Student: The target is a DUF3806 domain-containing protein from Pseudoduganella, possibly just one domain of it. The binder is a 126-residue nanobody, numbered sequentially along its chain.

Target sequence: MPDFRELPADLVQDVAEYSRLGADFLQLDLDERPKAIIEAITAFIRKLKEEGGTLEEEQIIGIGALIGQQYVRRFGWHWAMVNFDEDGDDDNYFACVLPADNSLSNNPIHWVRETLKNPHSTNILLNFNMVESGVRPTVPNQAMGFY

Starting nanobody: QVQLQESGGGLVQAGGSLRLSCAASGGKLQPYAMAWFRQAPGKAREFAAGIRWRSGSTDYEDSVKGRFTISRDNAKNTMYLQMNSLKPEDTAVYYCAAILFRLGLTIRSESYYNYWGKGTQVTVSS

Modelled complex:
Amino acid sequence: MPDFRELPADLVQDVAEYSRLGADFLQLDLDERPKAIIEAITAFIRKLKEEGGTLEEEQIIGIGALIGQQYVRRFGWHWAMVNFDEDGDDDNYFACVLPADNSLSNNPIHWVRETLKNPHSTNILLNFNMVESGVRPTVPNQAMGFY
Amino acid sequence: QVQLQESGGGLVQAGGSLRLSCAASGGKLQPYAMAWFRQAPGKAREFAAGIRWRSGSTDYEDSVKGRFTISRDNAKNTMYLQMNSLKPEDTAVYYCAAILFRLGLTIRSESYYNYWGKGTQVTVSS
């Protein structure tokens, strides 16, 4: 069963700073519509993969935070620390965005880090559209992941 | 890209003191945390002491509590380790490491650290 904790105050400030870094890197306006930002990120990642490109760690963190903020803006989701308890490590938490009932989760920094290494990684625009449509089943506190 | 440079290692007699420094440069983000890990000959690298950068809160491995003090100077982007009452078992290569983004509740896990210095030798003679 997943465990949920509030994001510490200093990490909340860090996420906002990281999101601005991501927008600056991609030359995006933070005031753009959330879906437009997700579309731009998706297109950027697709092109980067086609060119065999890589990202620096600060870029990974920035783009991931920027993605997560669009879920906050569009769906009213919130950041939290989540331990999925998959390997019995009580201290292994991830910074995720989740709806109010914690039925779903998105780990956007992890997604950015892994998508360049894994050709089977999930398209984040597809995830965004599925959340927007309301199609996915929801069970409170399940933190169902989507990559 | 973040670069970490250690200094202050050396040879010291048991009971003596050393002060290690680690300067961070090259990044646009302040680290979430910085720490010292150490690796004694023939042993795995282990956490010694760590500090969360914004809050200043610290964590110490039990064998160094009360003898080692970690601190930081935000203006200089530098972390320090004051090592007092040194023992021969403190002999190791000491590595500076940094976390840019927070993963998990602890700062003790080696796998959370994105950047590493080259290490500095500390040798404590009897």

What is the site like?

Tutor: It combines acidic helices, an exposed loop and nonpolar side chains such as the target's Tyr18, Leu21, Ile61 and Ala95. The nanobody starts with Leu29 in CDR1 against Tyr18 and Leu21, Arg54 in CDR2 salt-bridged to Asp14, and CDR3 stretching from Ile61 to the loop at Asp91. All structures and binding effects here are model predictions, not experimental findings.

Student: With the starting design as the current lead, does Leu29→Lys/Gly104→Phe/Tyr112→His increase binding, decrease it or leave it unchanged?

Tutor: Predicted binding decreases. Leu29 loses a nonpolar side chain that rests on the target's Tyr18 and Leu21, while in CDR3 Gly104 gains bulk and Tyr112 gives up the hydroxyl available for bonding to Asp91. The model cannot place this variant reliably, so no single edit can be blamed.

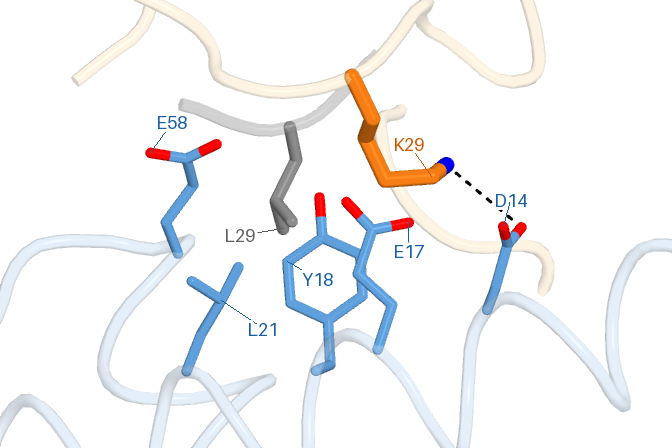
Leu29→Lys near the target's Tyr18, Leu21 and Glu58, with the old side chain gray, the new one orange and target residues blue. Only one of the repeated predictions is pictured each time, with dashes for its possible hydrogen bonds; the discussion ignores those that don't recur across predictions.

Student: Good or bad for binding: Arg102→Leu/Leu103→Arg/Thr106→Asp, all in CDR3?

Tutor: Good, by prediction, and it becomes the current lead. Arg102 has no stable contact, whereas leucine settles against the target's Pro8, Leu11 and Met81, a nonpolar patch that plausibly suits it. Arg103 hydrogen-bonds to Asn92 and lies against Phe94, where Leu103 only grazes Tyr93. These gains may outweigh placing Asp106 beside the target's similarly charged Asp91.

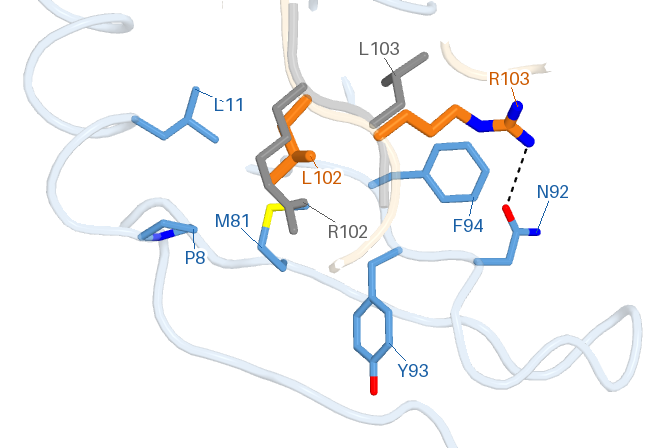
Arg102→Leu and Leu103→Arg with the target's Pro8, Leu11, Met81, Asn92 and Phe94.

Student: Is Gln30→Trp/Tyr112→Asn a stronger binder than the current lead, or a weaker one?

Tutor: A weaker one, as modelled. Position 30 in CDR1 hardly reaches the target's Tyr18 with either side chain. Tyr112 hydrogen-bonds to Asp91, but the shorter asparagine makes no lasting contact, and the binder's Leu100 also leaves Glu57. Lost reach at 112 is a plausible cause, though it is not isolated.

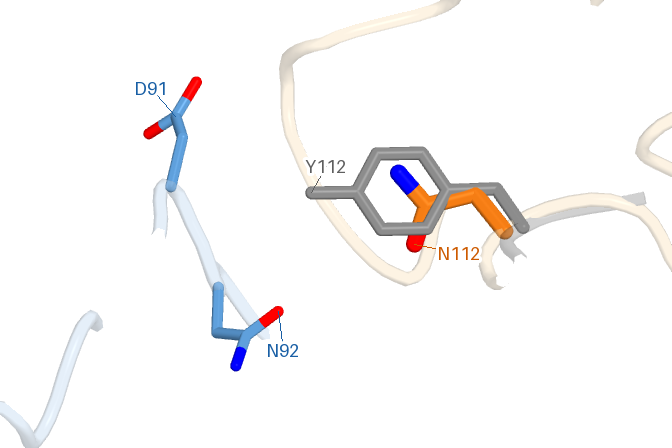
Tyr112→Asn beside the target's Asp91 and Asn92.

Student: Where does Lys28→Ser/Tyr32→Asp/Ser55→Asn land relative to the current lead?

Tutor: Far below it in the predictions, with no trustworthy bound structure. In the current lead, Lys28 leans on the target's Leu21, while Tyr32 in CDR1 and Ser55 in CDR2 just brush the helix carrying Asp10. Aspartate at 32 would bring negative charge toward Asp10 and Asp14, so repulsion is one possible explanation.

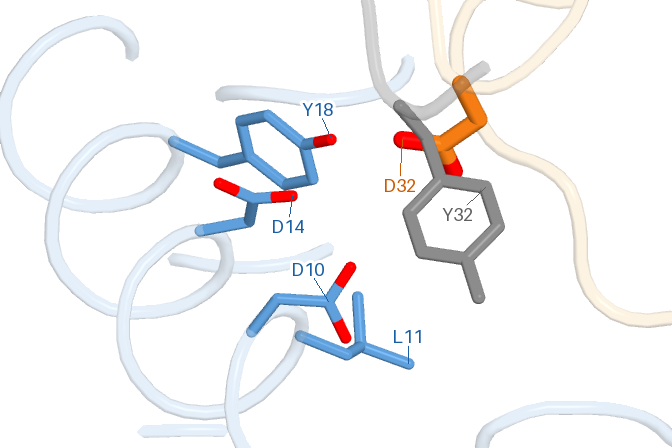
Tyr32→Asp near the target's Asp10, Leu11 and Asp14.

Student: How would you classify the effect of Phe101→Val alone?

Tutor: Computed binding decreases. This CDR3 phenylalanine nestles among the target's Leu11, Val15, Tyr18, Ile61, Ala95 and Ile109. Valine only skims Glu57, Ile61 and Arg113. The binder's Leu102 picks up Tyr18 and Ala95, apparently without compensating. I infer that this pocket needs a large hydrophobic side chain to fill it.

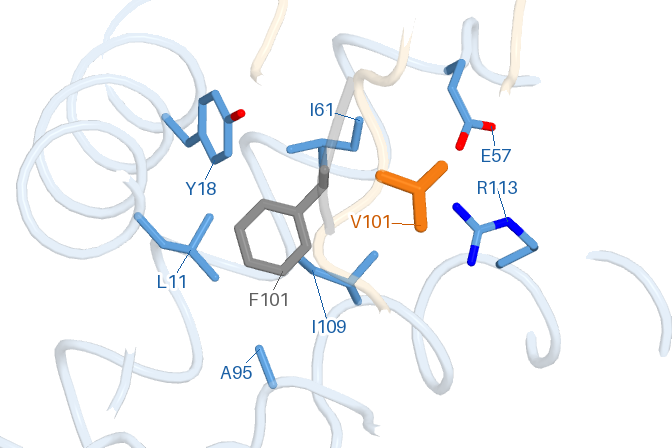
Phe101→Val among the target's Leu11, Tyr18, Ile61, Ala95 and Ile109.

Student: Is Leu29→Phe/Trp53→Met good or bad for binding?

Tutor: Very good, the model predicts, and it becomes the current lead. Phe29 keeps leucine's contacts with the target's Glu17, Tyr18 and Leu21, and its backbone hydrogen bond to Glu58. Position 53 in CDR2 has no steady contact either way. Nearby, the binder's Tyr32 now hydrogen-bonds to Asp10 and touches Leu11. The ring may seat CDR1 better, but Met53 could contribute indirectly.

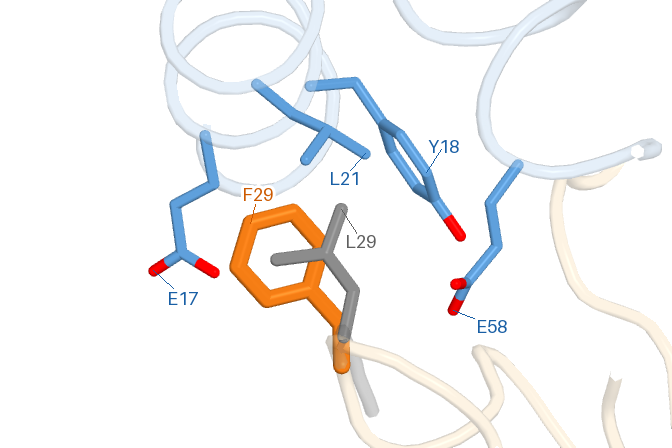
Leu29→Phe against the target's Glu17, Tyr18, Leu21 and Glu58.

Student: Stronger or weaker: Ser55→Pro/Phe101→Ser/Leu105→Tyr?

Tutor: Much weaker by prediction, and how it would sit is uncertain. Small, polar serine replaces the ring filling the target's hydrophobic pocket, a likely cost given the valine result. Proline may also constrain CDR2, and tyrosine changes the CDR3 side chain lying against the target's Arg5 and Tyr93.

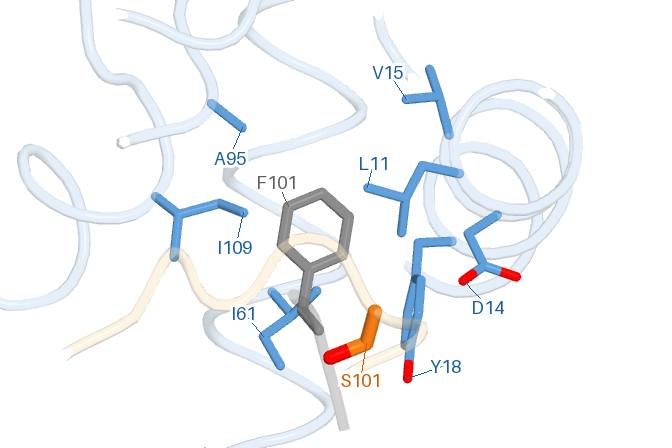
Phe101→Ser with the target's Leu11, Val15, Tyr18, Ile61, Ala95 and Ile109.

Student: Where does Phe29→Ile/Leu105→Phe land?

Tutor: Below the current lead, as computed. Phe105 adds the target's Pro8 and Met81 to leucine's contacts. Ile29, however, trades Glu17 and Leu21 for Glu58 and Ile61, and the binder's Tyr32 loses Asp10. A branched side chain may seat CDR1 less well than a ring, though the two edits cannot be separated. Extra contacts do not guarantee a gain.

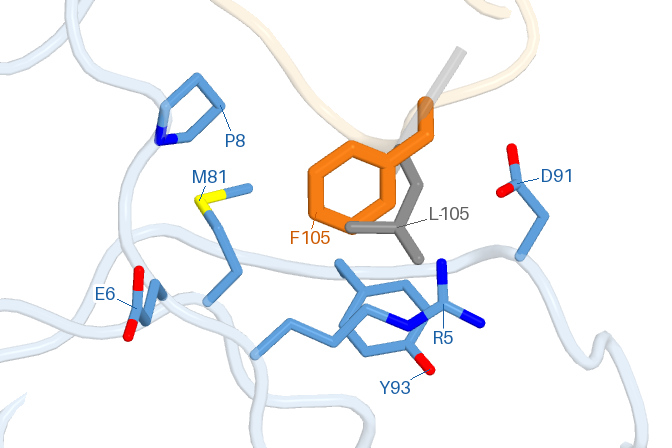
Leu105→Phe near the target's Arg5, Pro8, Met81 and Tyr93.

Student: Does Gly27→Lys/Phe101→Leu/Arg103→Gly increase binding, decrease it or leave it unchanged?

Tutor: Predicted binding decreases sharply, and no dependable arrangement emerges. Gly27 in CDR1 is only marginally in contact with the target's Glu58. Leucine at 101 is hydrophobic but smaller than phenylalanine, and glycine at 103 removes the side chain that meets Asn92 and Phe94. Weakening both CDR3 contacts together could explain the drop.

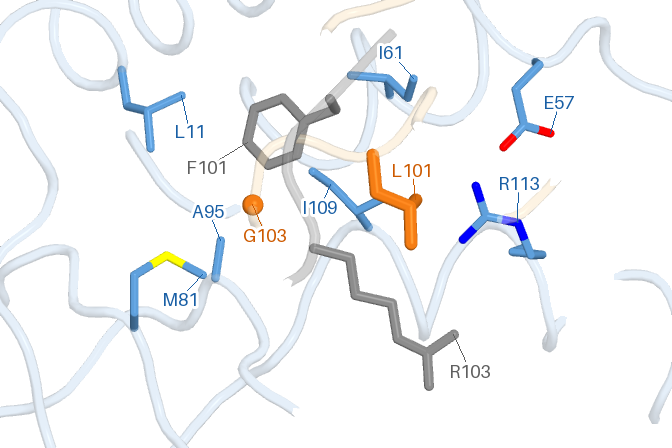
Phe101→Leu and Arg103→Gly with the target's Leu11, Ile61, Met81, Ala95 and Ile109.

Student: Good or bad: Asp106→Thr/Tyr112→His?

Tutor: Good, in the model, so this becomes the current lead. Restoring threonine removes a negative charge beside the target's Asp91 and adds hydrogen bonds and packing there. His112 loses tyrosine's hydrogen bond and only brushes Asp91 and Asn92, so that bond seems dispensable here. Relief of repulsion is the likelier benefit, though neither edit is tested alone.

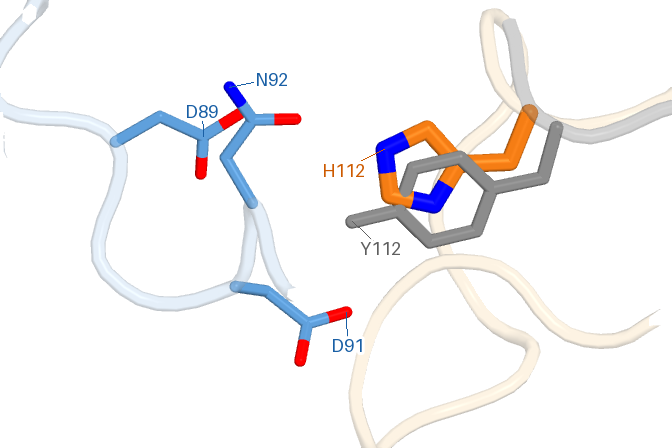
Tyr112→His near the target's Asp89, Asp91 and Asn92.

Student: Does Phe29→His make a stronger binder or a weaker one?

Tutor: A stronger one, by prediction, and it is the new current lead. Histidine keeps a flat ring against the target's Tyr18 and Leu21, and the backbone bond to Glu58 survives. It also touches Asp14 and hydrogen-bonds to Glu17. A polar ring seems well matched to a spot where nonpolar and acidic residues meet.

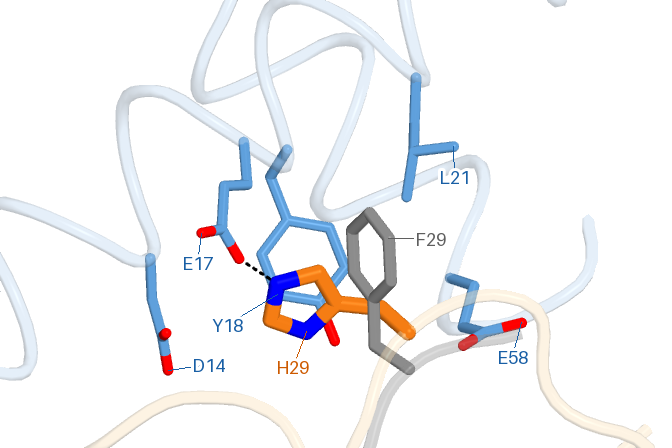
Phe29→His with the target's Asp14, Glu17, Tyr18, Leu21 and Glu58.

Student: And where does Tyr32→Asp/Leu100→Met land?

Tutor: Below the current lead in predicted binding. Tyr32's contacts with the target's Asp10 and Leu11 give way to a negative charge near Asp14. In CDR3, Met100 keeps the backbone bond to Tyr18 but exchanges Glu57 and Ile61 for Glu58. The binder's Arg52 gains a salt bridge to Asp10, yet repulsion and lost nonpolar packing probably cost more.

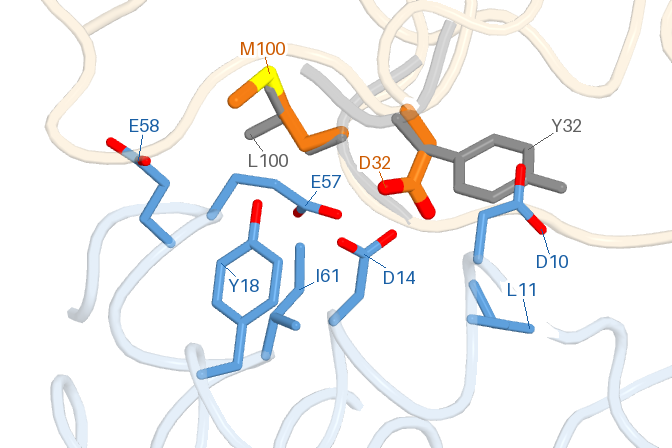
Tyr32→Asp and Leu100→Met with the target's Asp10, Leu11, Asp14, Glu57, Glu58 and Ile61.

Student: How would you classify Tyr32→His/Gly104→Lys/Ser109→His?

Tutor: As a large predicted decrease. His32 still touches the target's Asp10 and Leu11, with its hydrogen bond now to Asp14, and the binder's His109 in CDR3 gains a bond to Asp91. But Lys104 lies against Phe94 and loses glycine's backbone-to-backbone hydrogen bond with Tyr93, while the binder's Leu102 leaves Pro8 and Met81. That disturbance of CDR3 is my main suspect.

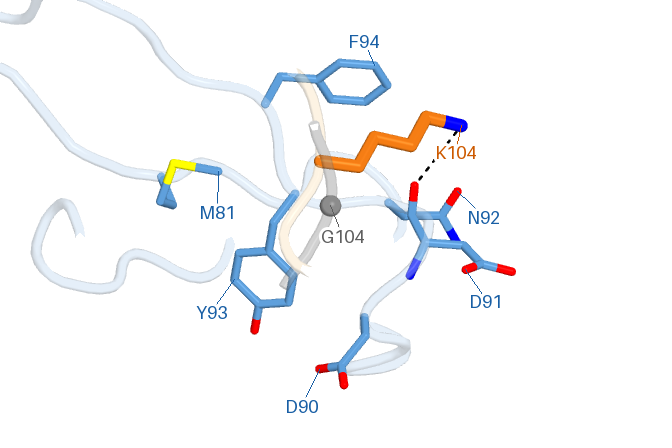
Gly104→Lys near the target's Asp91, Tyr93 and Phe94.

Student: Is Gly104→Val on its own good or bad?

Tutor: Very bad, the model predicts. Valine touches the target's Asp91, but the backbone bond to Tyr93 disappears again. The binder's Leu102 loses Pro8 and Met81, and its Leu105 loses a backbone bond to Asp90. Glycine probably allows a close approach or backbone shape that side chains obstruct, which also fits the variants carrying lysine or phenylalanine here.

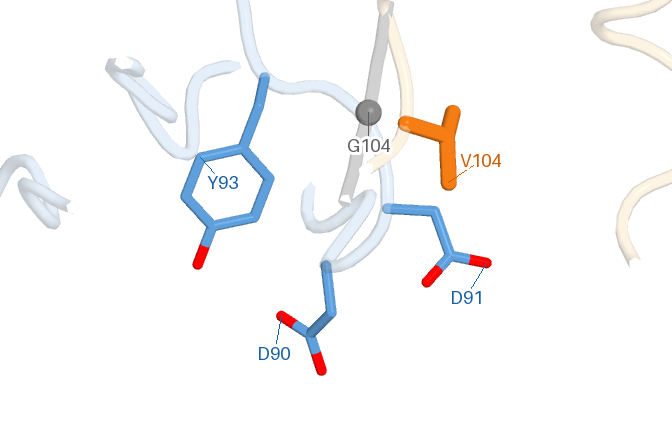
Gly104→Val beside the target's Asp90, Asp91 and Tyr93.

Student: Stronger or weaker: Lys28→Arg/Ser55→Thr?

Tutor: Neither; it is predicted to bind about equally, so the current lead stays. Arg28 keeps lysine's contact with the target's Leu21 and its backbone bond to Glu58, and adds Phe25. Thr55 sits more closely against Asp10 than serine does. These conservative edits seem to add only peripheral contacts.

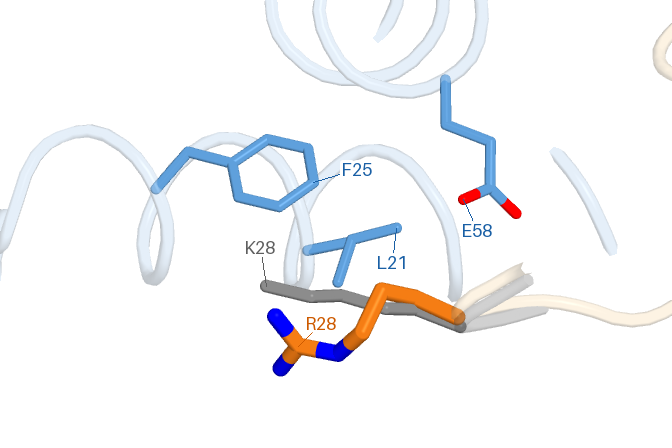
Lys28→Arg with the target's Leu21, Phe25 and Glu58.

Student: Where does Lys28→Arg land by itself?

Tutor: On par, as computed, and it is not kept. Here arginine loses the contact with the target's Leu21 but retains the bond to Glu58. That bond comes from the backbone, which may be why either basic residue serves.

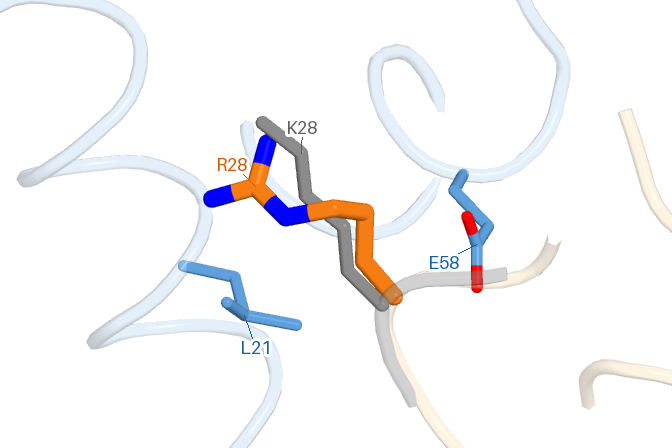
Lys28→Arg near the target's Leu21 and Glu58.

Student: Which design is best overall?

Tutor: The current lead, carrying Leu29→His/Trp53→Met/Arg102→Leu/Leu103→Arg/Tyr112→His, with Thr106 restored. Its predicted binding is far better than the starting design's, and its interface is modelled with confidence.

Final nanobody: QVQLQESGGGLVQAGGSLRLSCAASGGKHQPYAMAWFRQAPGKAREFAAGIRMRSGSTDYEDSVKGRFTISRDNAKNTMYLQMNSLKPEDTAVYYCAAILFLRGLTIRSESHYNYWGKGTQVTVSS

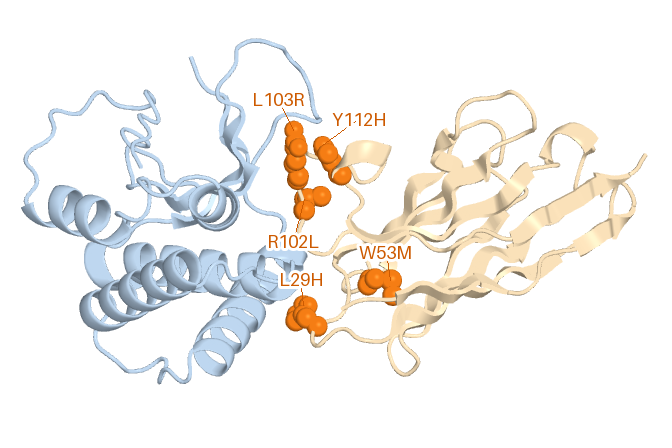
The final complex, with the target pale blue, the binder pale orange and side chains that differ from the start as orange spheres.

Student: So what does this target want from a binder?

Tutor: The predictions favor a hydrophobic CDR3 core, with Phe101 filling the pocket around the target's Tyr18, Ile61 and Ala95, flanked by leucines at 100, 102 and 105. They favor glycine at 104, bonding backbone to backbone with the target's Tyr93. Arg103 against Phe94 and a neutral threonine at 106 have less direct support, since they arrive alongside other edits.

Along the target's acidic helix, they favor polar rings: histidine at 29, which both packs and hydrogen-bonds, and tyrosine at 32. The binder's Arg54, never varied, forms salt bridges with Asp14 and Glu17, and position 28 accepts lysine or arginine. The models argue against shrinking Phe101 or adding a side chain at 104 and, more tentatively, against acidic residues at 32 or 106, where they face the target's own aspartates.